# Swapping side chains on a nanobody against a YdhG-like protein

The binder covers a patch of helices, strands and loops on a YdhG-like domain-containing protein from Bacteroidota. This surface mixes hydrophobic and aromatic side chains with polar and charged ones. All structures and binding effects here are model predictions, not experimental findings.

Target sequence: MAQMSVNDILARYDEKIALLASQLRKFILDELKDIREIPDDSANIIGYGYGTGYKDMICTILLSKKGVKLGFYKGSELPDPNNILIGTGKIHRFAEIKSAPGIADPALKKMLIAAVAAHKKRQA

Starting nanobody: EVQLVESGGGLVQAGGSLRLSCAASGSDDFFFSMGWYRQAPGKQRVVVASIPFNGEEKYSNSVKGRFTISRDNAKNTVYLQMNSLKPEDTAVYYCWLGMFGERKYWGQGTQVTVSS

Predicted complex (target, then binder):
């Protein structure tokens, strides 16, 4: 099941990282109505999209031993007035999630909303 | 669509080294995972190594300490450095590059033959 796969990915990381990723997960599911959650065990990520394909992706939770990032599909095209996005690739950008208060930052919610709007525009 | 070009296979004596590479073309897509499988004659395709974007490499027990996987994200390329090669490493080696969800791209395979 998708829930069991998510827990398997989280179990690879220490308690602090797993808890932070779980808090981010709850935030994403609360904000993005009817979004699909797709764990990817081989990549150590949890993907979120309105569909099952790569081009349907809105965002991803990326875990590592160093912390948690929220990745944005085509983040290079999103408005980022508060400069929360990092990354050097052509397409993807990431926000570092350093703490639970960081999840509550209004800039993060605004970025999620912008990512959904950009997805809808691509579907038009 | 994405096409994978594998290179670096060949014939090598036991104890020798080879470096496999596999490059994706036709897309600027982001690959969250990359890896190698191999298939020896008459056997099932088995995992060799994989590398997710976070760099936390995974290896089968049969190749740990001898093989090193790496990736160049700017070139969408995955590498497999194979040292201390043994005859049992003889196989067709297949790269794969994984996108989000169920979608993976597979190479056509490259032959590695290790003579004793």
């Amino acid at each position: 099941m998708a829930q069991m796969s998510v827990n398997d990915i989280l179990a690879r990381y220490d308690e602090k990282i797993a808890l932070l990723a779980s808090q981010l997960r709850k935030f994403i599911l609360d904000e993005l109505k009817d979004i699909r959650e797709i764990p990817d065990d081989s990549a150590n990520i949890i993907g979120y999209g309105y569909g099952t394909g790569y081009k349907d992706m809105i965002c991803t939770i990326l875990l590592s031993k160093k912390g948690v990032k929220l990745g944005f599909y085509k983040g290079s095209e999103l408005p980022d007035p508060n400069n929360i996005l990092i990354g050097t690739g052509k397409i993807h950008r990431f926000a570092e999630i350093k703490s639970a208060p960081g999840i509550a930052d209004p800039a993060l919610k605004k970025m999620l909303i912008a990512a959904v709007a950009a997805h809808k525009k691509r579907q038009a | 669509e994405v096409q994978l070009v594998e290179s670096g296979g060949g014939l090598v004596q036991a104890g020798g080294s080879l470096r496999l590479s596999c490059a994706a073309s036709g897309s600027d897509d982001f690959f969250f995972s990359m890896g190698w499988y191999r298939q020896a004659p008459g056997k099932q395709r088995v995992v060799v190594a994989s590398i997710p974007f976070n760099g936390e490499e995974k290896y089968s027990n049969s190749v740990k300490g001898r093989f090193t996987i790496s990736r160049d994200n700017a070139k969408n390329t995955v590498y497999l450095q194979m040292n201390s090669l043994k005859p049992e490493d003889t196989a067709v080696y297949y790269c794969w590059l994984g996108m989000f969800g169920e979608r993976k791209y597979w190479g056509q395979g490259t032959q590695v033959t290790v003579s004793s």

Numbering runs sequentially along each chain, without an antibody scheme. Each trial is compared with the parent, the best design so far.

## Trial 1: F to I at position 30, F to V at position 32

In CDR1, binder F30 packs against target H92 and F94, and its backbone hydrogen-bonds to target Y54. Binder F32 touches target I45, M57, T60 and H92. If the binder is given both swaps, it is predicted to bind far worse. No reliable pose emerges, perhaps because this parent cannot spare both rings at once.

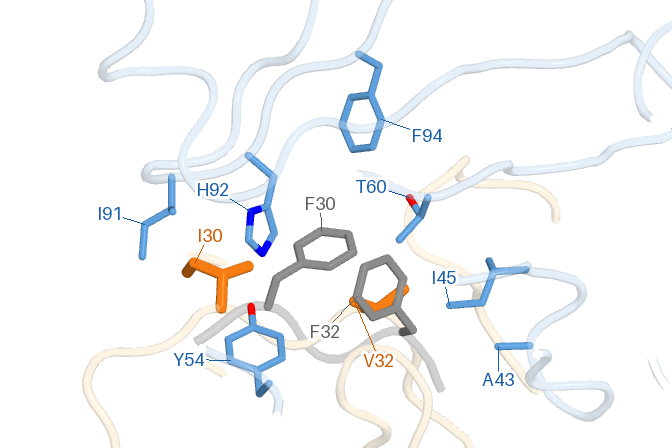
F to I at position 30 and F to V at position 32 near target I45, Y54 and H92, with old side chains gray, new ones orange and target residues blue. Only one of the repeated predictions is pictured each time, with dashes for its possible hydrogen bonds; the text counts only contacts that most of the models share.

## Trial 2: F to L at position 30, E to L at position 56

Binder F30 lies against target H92 and F94. In CDR2, binder E56 hydrogen-bonds to target Y13 and the target's K65 backbone. For this pair, the model expects binding to fall sharply, and it cannot place the binder with confidence. Leucine's side chain cannot make glutamate's hydrogen bonds, though either swap could be responsible.

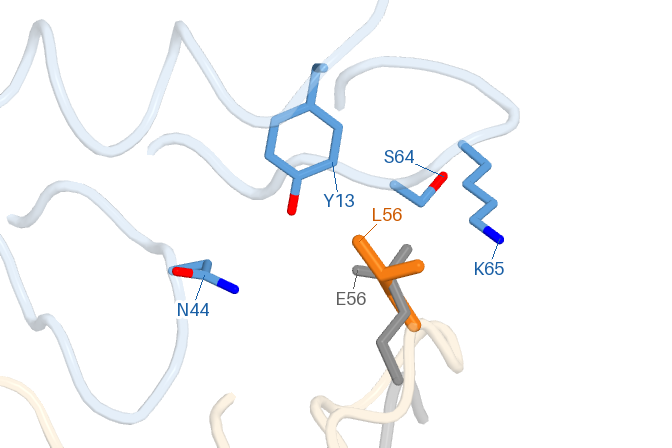
E to L at position 56, with target Y13, S64 and K65.

## Trial 3: D to E at position 29, F to W at position 30

Binder D29 rests on target Y54, which also bonds to binder F30's backbone. In this variant, predicted binding is weaker than in the parent. Binder E29 still touches that tyrosine, but W30 keeps only target H92, and binder F32 loses that histidine. The larger ring may displace its neighbor.

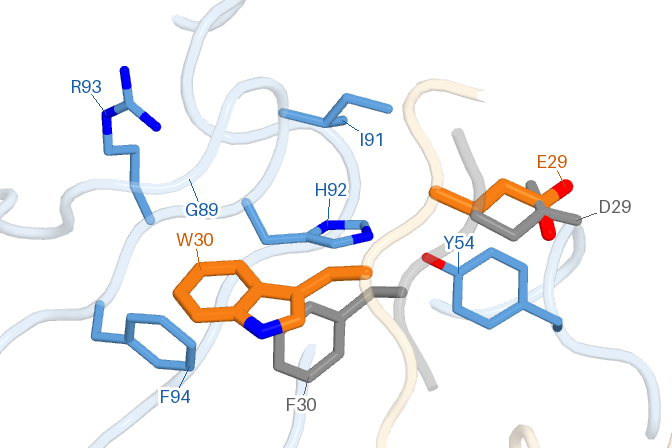
D to E at position 29 and F to W at position 30, with target Y54, H92 and F94.

## Trial 4: F to L at position 53, F to W at position 100

Binder F53 touches target F94, while F100, in CDR3, sits among target I38, G47, G53, Y54 and M57. With these swaps, the binder is predicted to be about as tight as the parent, which stays. Binder L53 adds target L62, and W100 hydrogen-bonds to the target's I38 backbone. Losses elsewhere, including binder S33's bond to target S42, may cancel these gains.

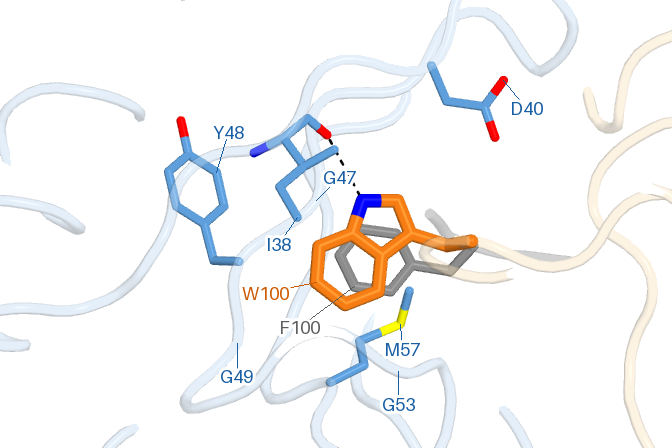
F to W at position 100, with target I38, G47, Y48 and M57.

## Trial 5: D to A at position 29, F to I at position 100

Binder D29 and F100 both touch target Y54, the latter from a largely hydrophobic pocket. For this variant, modelled binding persists about unchanged, and the parent stands. The pose shifts: binder A29's backbone bonds to target H92, while binder D28 loses its salt bridge to target K90. Binder I100 still reaches target I38, Y54 and M57, suggesting that the pocket does not require a ring.

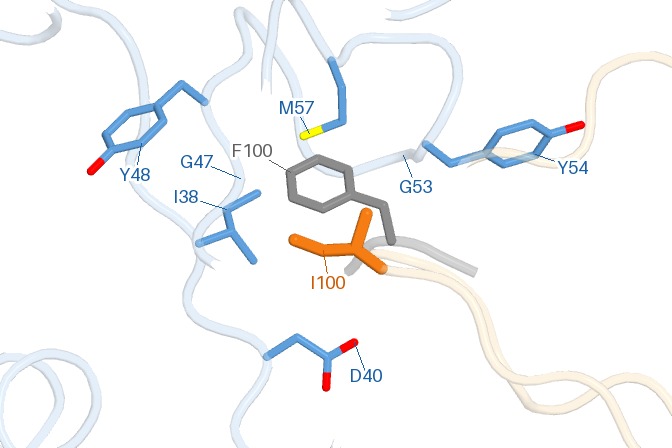
F to I at position 100, with target I38, Y54 and M57.

## Trial 6: D to S at position 28, E to T at position 56

Binder D28 pairs with target K90, and binder E56 bonds to target Y13 and K65. Introduced into the parent, these swaps produce a large predicted loss in binding, leaving no dependable pose. Both replacements are shorter and uncharged, so two polar anchors plausibly disappear together.

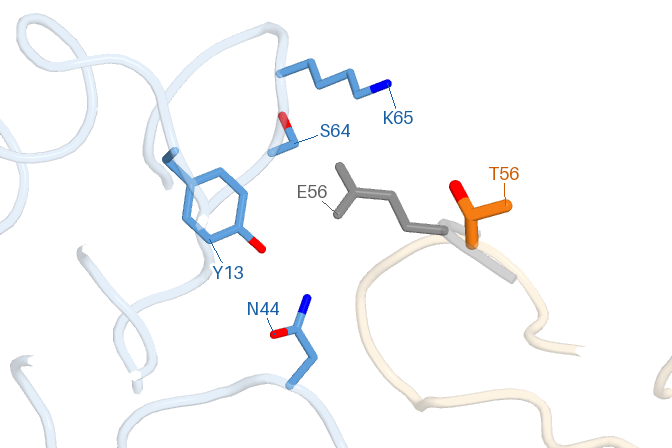
E to T at position 56, with target Y13, N44 and K65.

## Trial 7: E to F at position 56, M to W at position 99

Binder E56 packs against target Y13 besides bonding to it, and binder M99 touches target Y54. Given these swaps, the binder is expected to bind much worse. Its placement becomes uncertain. Three different replacements of binder E56 now coincide with large losses, which implicates the glutamate, although none is tested alone.

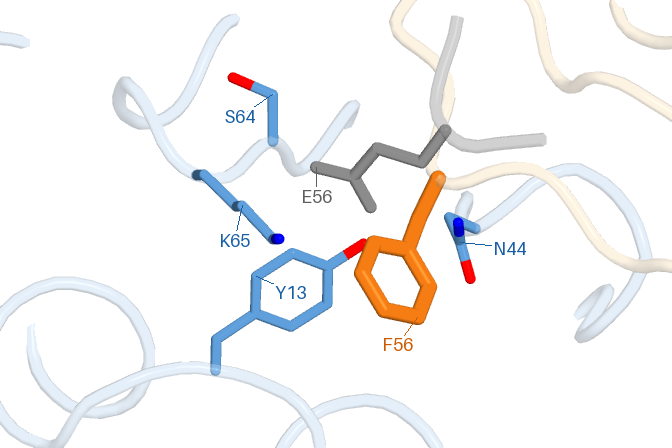
E to F at position 56, with target Y13, S64 and K65.

## Trial 8: D to S at position 29, F to L at position 100

Binder D29 leans on target Y54, and binder F100 occupies the adjoining pocket. The model expects binding to hold roughly level with these swaps, so neither is kept. Binder S29 only grazes target Y54 and I91, while L100 retains target I38, G47 and M57. Hydrophobic contact again seems sufficient here.

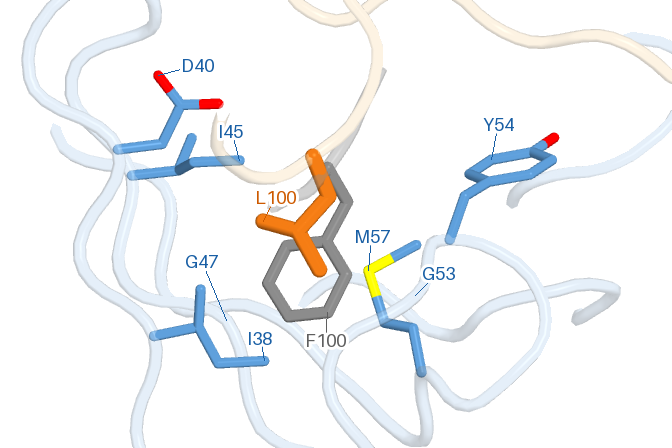
F to L at position 100, with target I38, G47 and M57.

## Trial 9: F to P at position 30, P to T at position 52

Binder F30 contacts target Y54, H92 and F94, and binder P52 touches target A43. In this variant, predicted binding is stronger than in the parent, and both swaps carry forward.

Binder P30 has no lasting target contact, but T52 adds target N44, and binder D29 gains hydrogen bonds to the backbone of target K90 and I91. Binder D28's salt bridge is lost. Proline restricts backbone geometry, so it may favor a loop shape that the other replacements at position 30 do not.

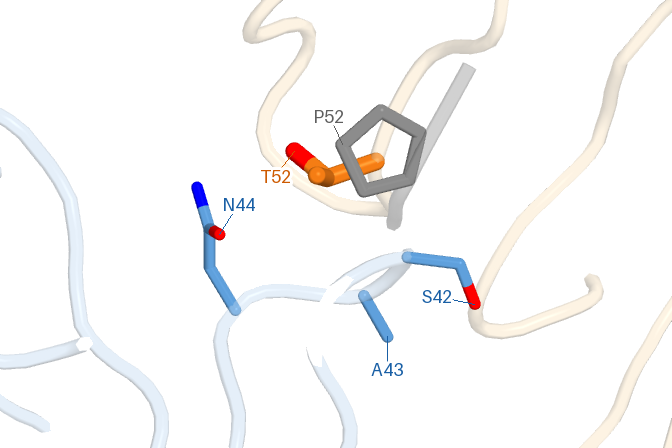
P to T at position 52, with target S42, A43 and N44.

## Trial 10: W to R at position 96, F to L at position 100

Binder W96 packs against target S42, and binder F100 fills its pocket. The variant with these swaps is modelled as a looser binder than the parent. Binder R96 makes no stable contact, L100 touches target I45, Y54 and M57, and binder D28 leaves target K90 and I91. Since leucine was tolerated in trial 8, losing the tryptophan is the likelier cause, though the parent differs.

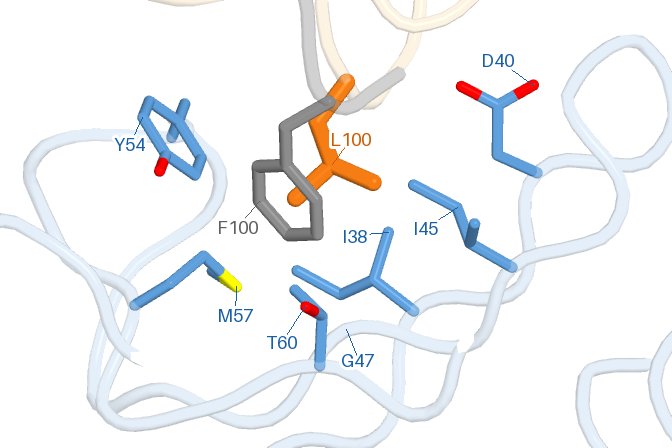
F to L at position 100, with target I45, Y54 and M57.

## Trial 11: G to R at positions 98 and 101

Binder G98 has no consistent target contact, while G101's backbone bonds to target D40. For the double swap, predicted binding improves, and this becomes the parent.

Binder R98 reaches target S42. Binder R101 keeps the backbone bond, packs on target I38 and bonds to the target's T52 backbone. The pose shifts, restoring binder D28's salt bridge but removing D29's recent hydrogen bonds. Arginine's reach and positive charge plausibly suit the area around acidic target D40.

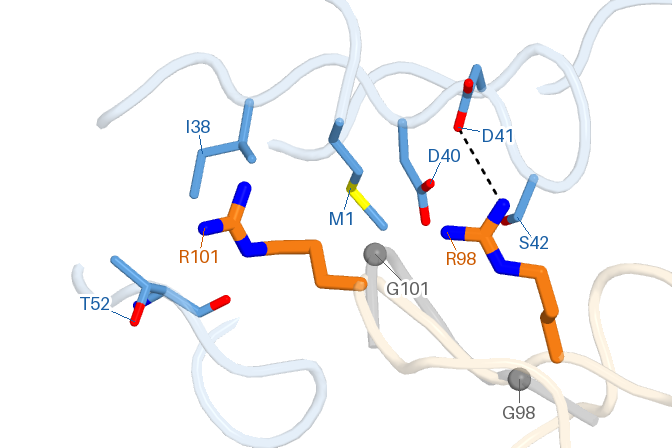
G to R at positions 98 and 101, with target I38, D40, S42 and T52.

## Trial 12: F to Y at position 32, N to K at position 54

Binder F32 now touches target A43, I45, Y54 and L62. Binder N54 lies against target S64 and hydrogen-bonds to target K69. Together, the swaps produce a steep predicted loss in binding, with no convincing pose. The new lysine may repel target K69, and the tyrosine may push a hydroxyl into a hydrophobic patch.

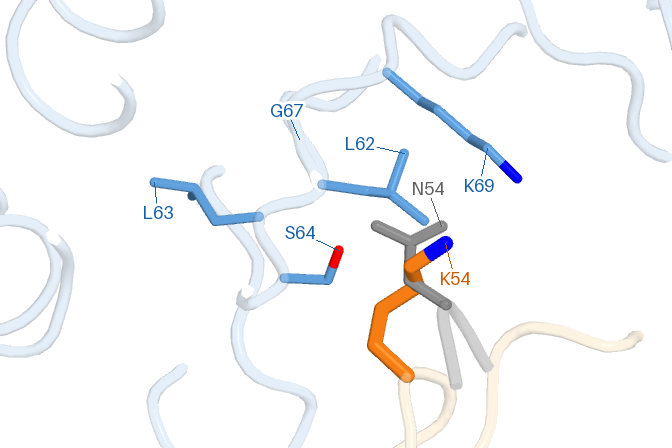
N to K at position 54, with target L62, S64 and K69.

## Trial 13: F to L at position 53, N to A at position 54

Binder F53 packs against target H92 and F94, and binder N54 against target S64 and K69. If the binder is given this pair, it is predicted to bind better, so both are kept. The new side chains both settle on target L62. Compact hydrophobic packing may outweigh the lost hydrogen bond. Leucine at position 53 also appeared in the neutral trial 4, so it cannot be credited alone.

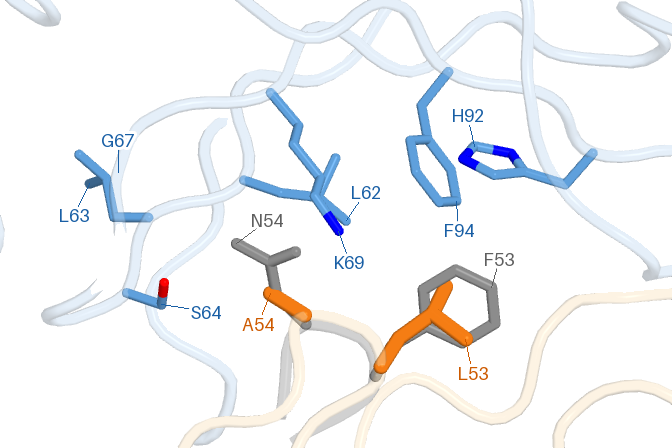
F to L at position 53 and N to A at position 54, with target L62, K69, H92 and F94.

## Trial 14: D to L at position 29, T to W at position 52

Binder D29 touches target Y54, and binder T52 only brushes target A43. Here the model expects binding to fall a long way. Binder L29 adds target K55, and W52 packs on target A43 and N44 and bonds to the target's S42 backbone. However, binder D28, E56 and A74 lose contacts with target K90, S64 and T88, respectively. Added bulk may unseat the wider interface.

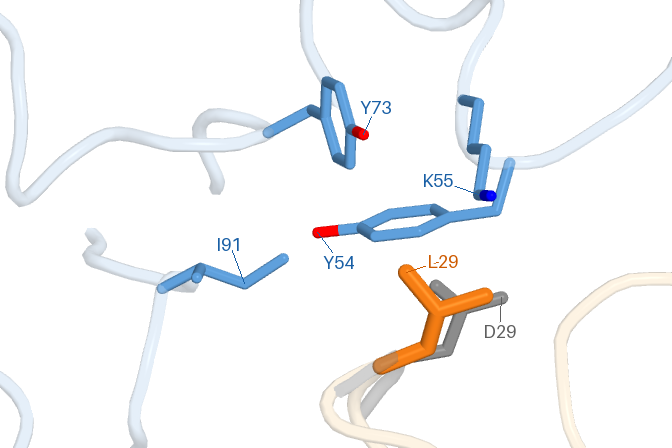
D to L at position 29, with target Y54, K55 and I91.

## Trial 15: A to G at position 54, R to K at position 98

Binder A54 rests on target L62, and binder R98 hydrogen-bonds to target S42. In this variant, computed binding is far weaker than in the parent. Binder G54 scarcely meets the target, K98 touches target S42 without the bond, and binder E56 loses its bond to target Y13. Alanine's methyl and arginine's branched tip may both matter.

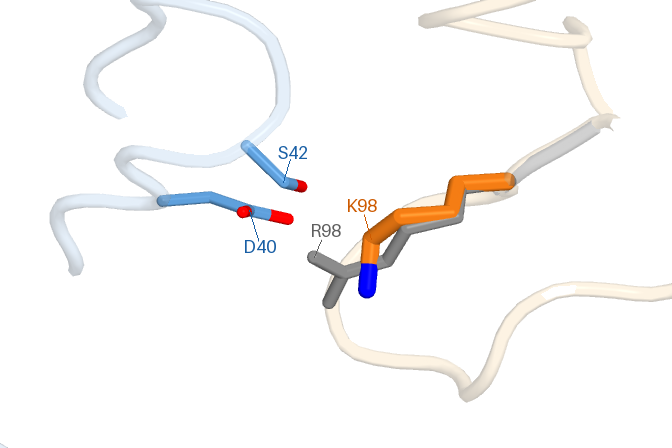
R to K at position 98, with target D40 and S42.

## Trial 16: F to W at position 32, K to M at position 58

Binder F32 touches target I45 and Y54, while binder K58 has no regular partner. These swaps yield a binder predicted to be looser than the parent. Binder M58 remains unengaged. Binder W32 adds target T60, L62 and H92, but binder F100 loses target G47, suggesting that the larger ring crowds the interface.

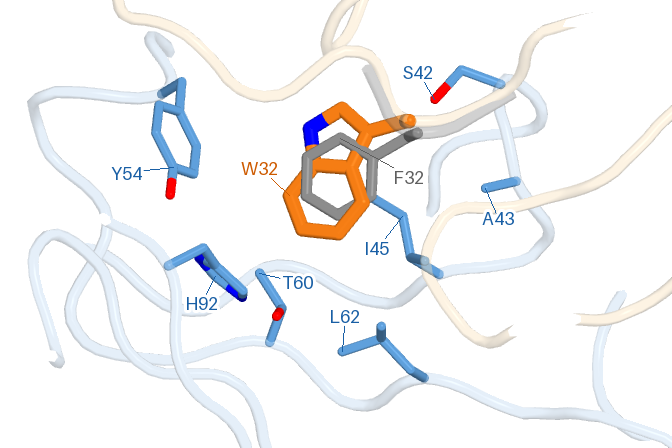
F to W at position 32, with target I45, Y54, L62 and H92.

## Trial 17: F to V at position 32, E to G at position 102

Binder F32 sits on target I45 and Y54, and binder E102 makes no sustained target contact. For this variant, computed binding improves, making it the new parent.

Binder V32 packs against target A43 and I45, while G102 stays clear. Binder R98 gains a salt bridge to target D40, and R101 bonds to the target's P39 backbone. Removing a nearby negative charge may free the arginines. Valine also featured in trial 1's large loss, so its value seems to depend on its neighbors.

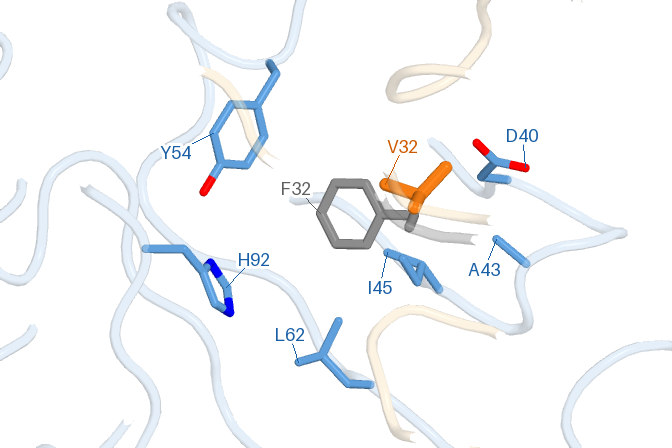
F to V at position 32, with target A43, I45 and Y54.

## Trial 18: D to R at position 29, F to Y at position 100

Binder D29 touches target Y54, and binder F100 contacts target I38, D40, I45, G47, Y54 and M57. Introduced into the parent, the swaps produce a large predicted loss in binding. Binder R29 keeps its contact. Binder Y100 bonds to the target's I38 backbone but gives up target I45 and G47, and binder R101 loses its bond to target P39. The hydroxyl may pull the ring out of place, though the charge reversal at position 29 could also contribute.

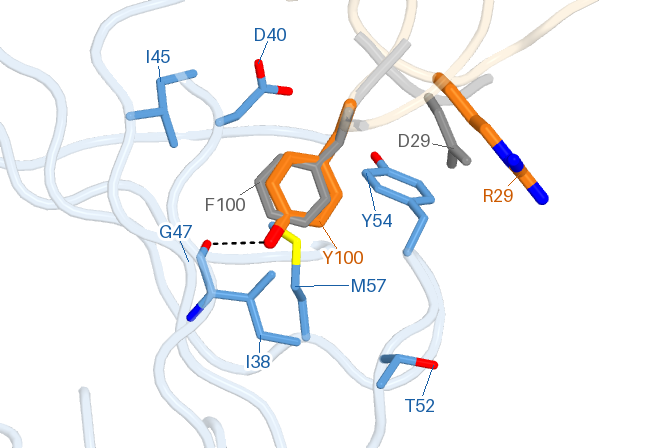
D to R at position 29 and F to Y at position 100, with target I38, I45, G47 and Y54.

## The final design

The best design comes from trial 17 and carries the swaps of trials 9, 11, 13 and 17. It is predicted to bind far better than the start, with a confidently modelled interface.

Final nanobody: EVQLVESGGGLVQAGGSLRLSCAASGSDDPFVSMGWYRQAPGKQRVVVASITLAGEEKYSNSVKGRFTISRDNAKNTVYLQMNSLKPEDTAVYYCWLRMFRGRKYWGQGTQVTVSS

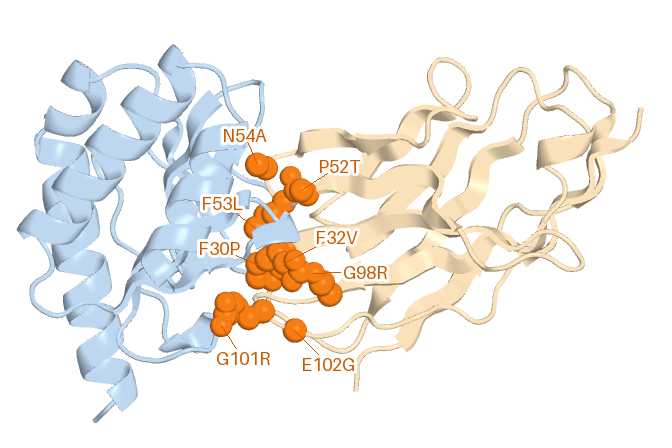
The final complex, with the target pale blue, the binder pale orange and side chains that differ from the start as orange spheres.

## What this target wants from a binder

The predictions favor a hydrophobic side chain at binder position 100, among target I38, I45, Y54 and M57. Phenylalanine serves, and leucine, isoleucine and tryptophan appear tolerated in the starting design. Nearby, they favor binder arginines at positions 98 and 101, engaging target P39, D40 and S42, with glycine at 102. At the edges, they favor keeping binder E56 against target Y13 and K65, and binder D28 against target K90.

Between these anchors, modest side chains fare best: binder P30 on target Y54 and H92, V32 on target A43 and I45, T52 on target A43, L53 on target H92 and A54 on target L62.

Because swaps come in pairs, individual blame remains an inference. Still, the predictions argue against tryptophan at binder positions 30, 32 and 52, tyrosine at 32 and 100, long side chains at 29, lysine or glycine at 54, and replacing binder E56, W96 or R98.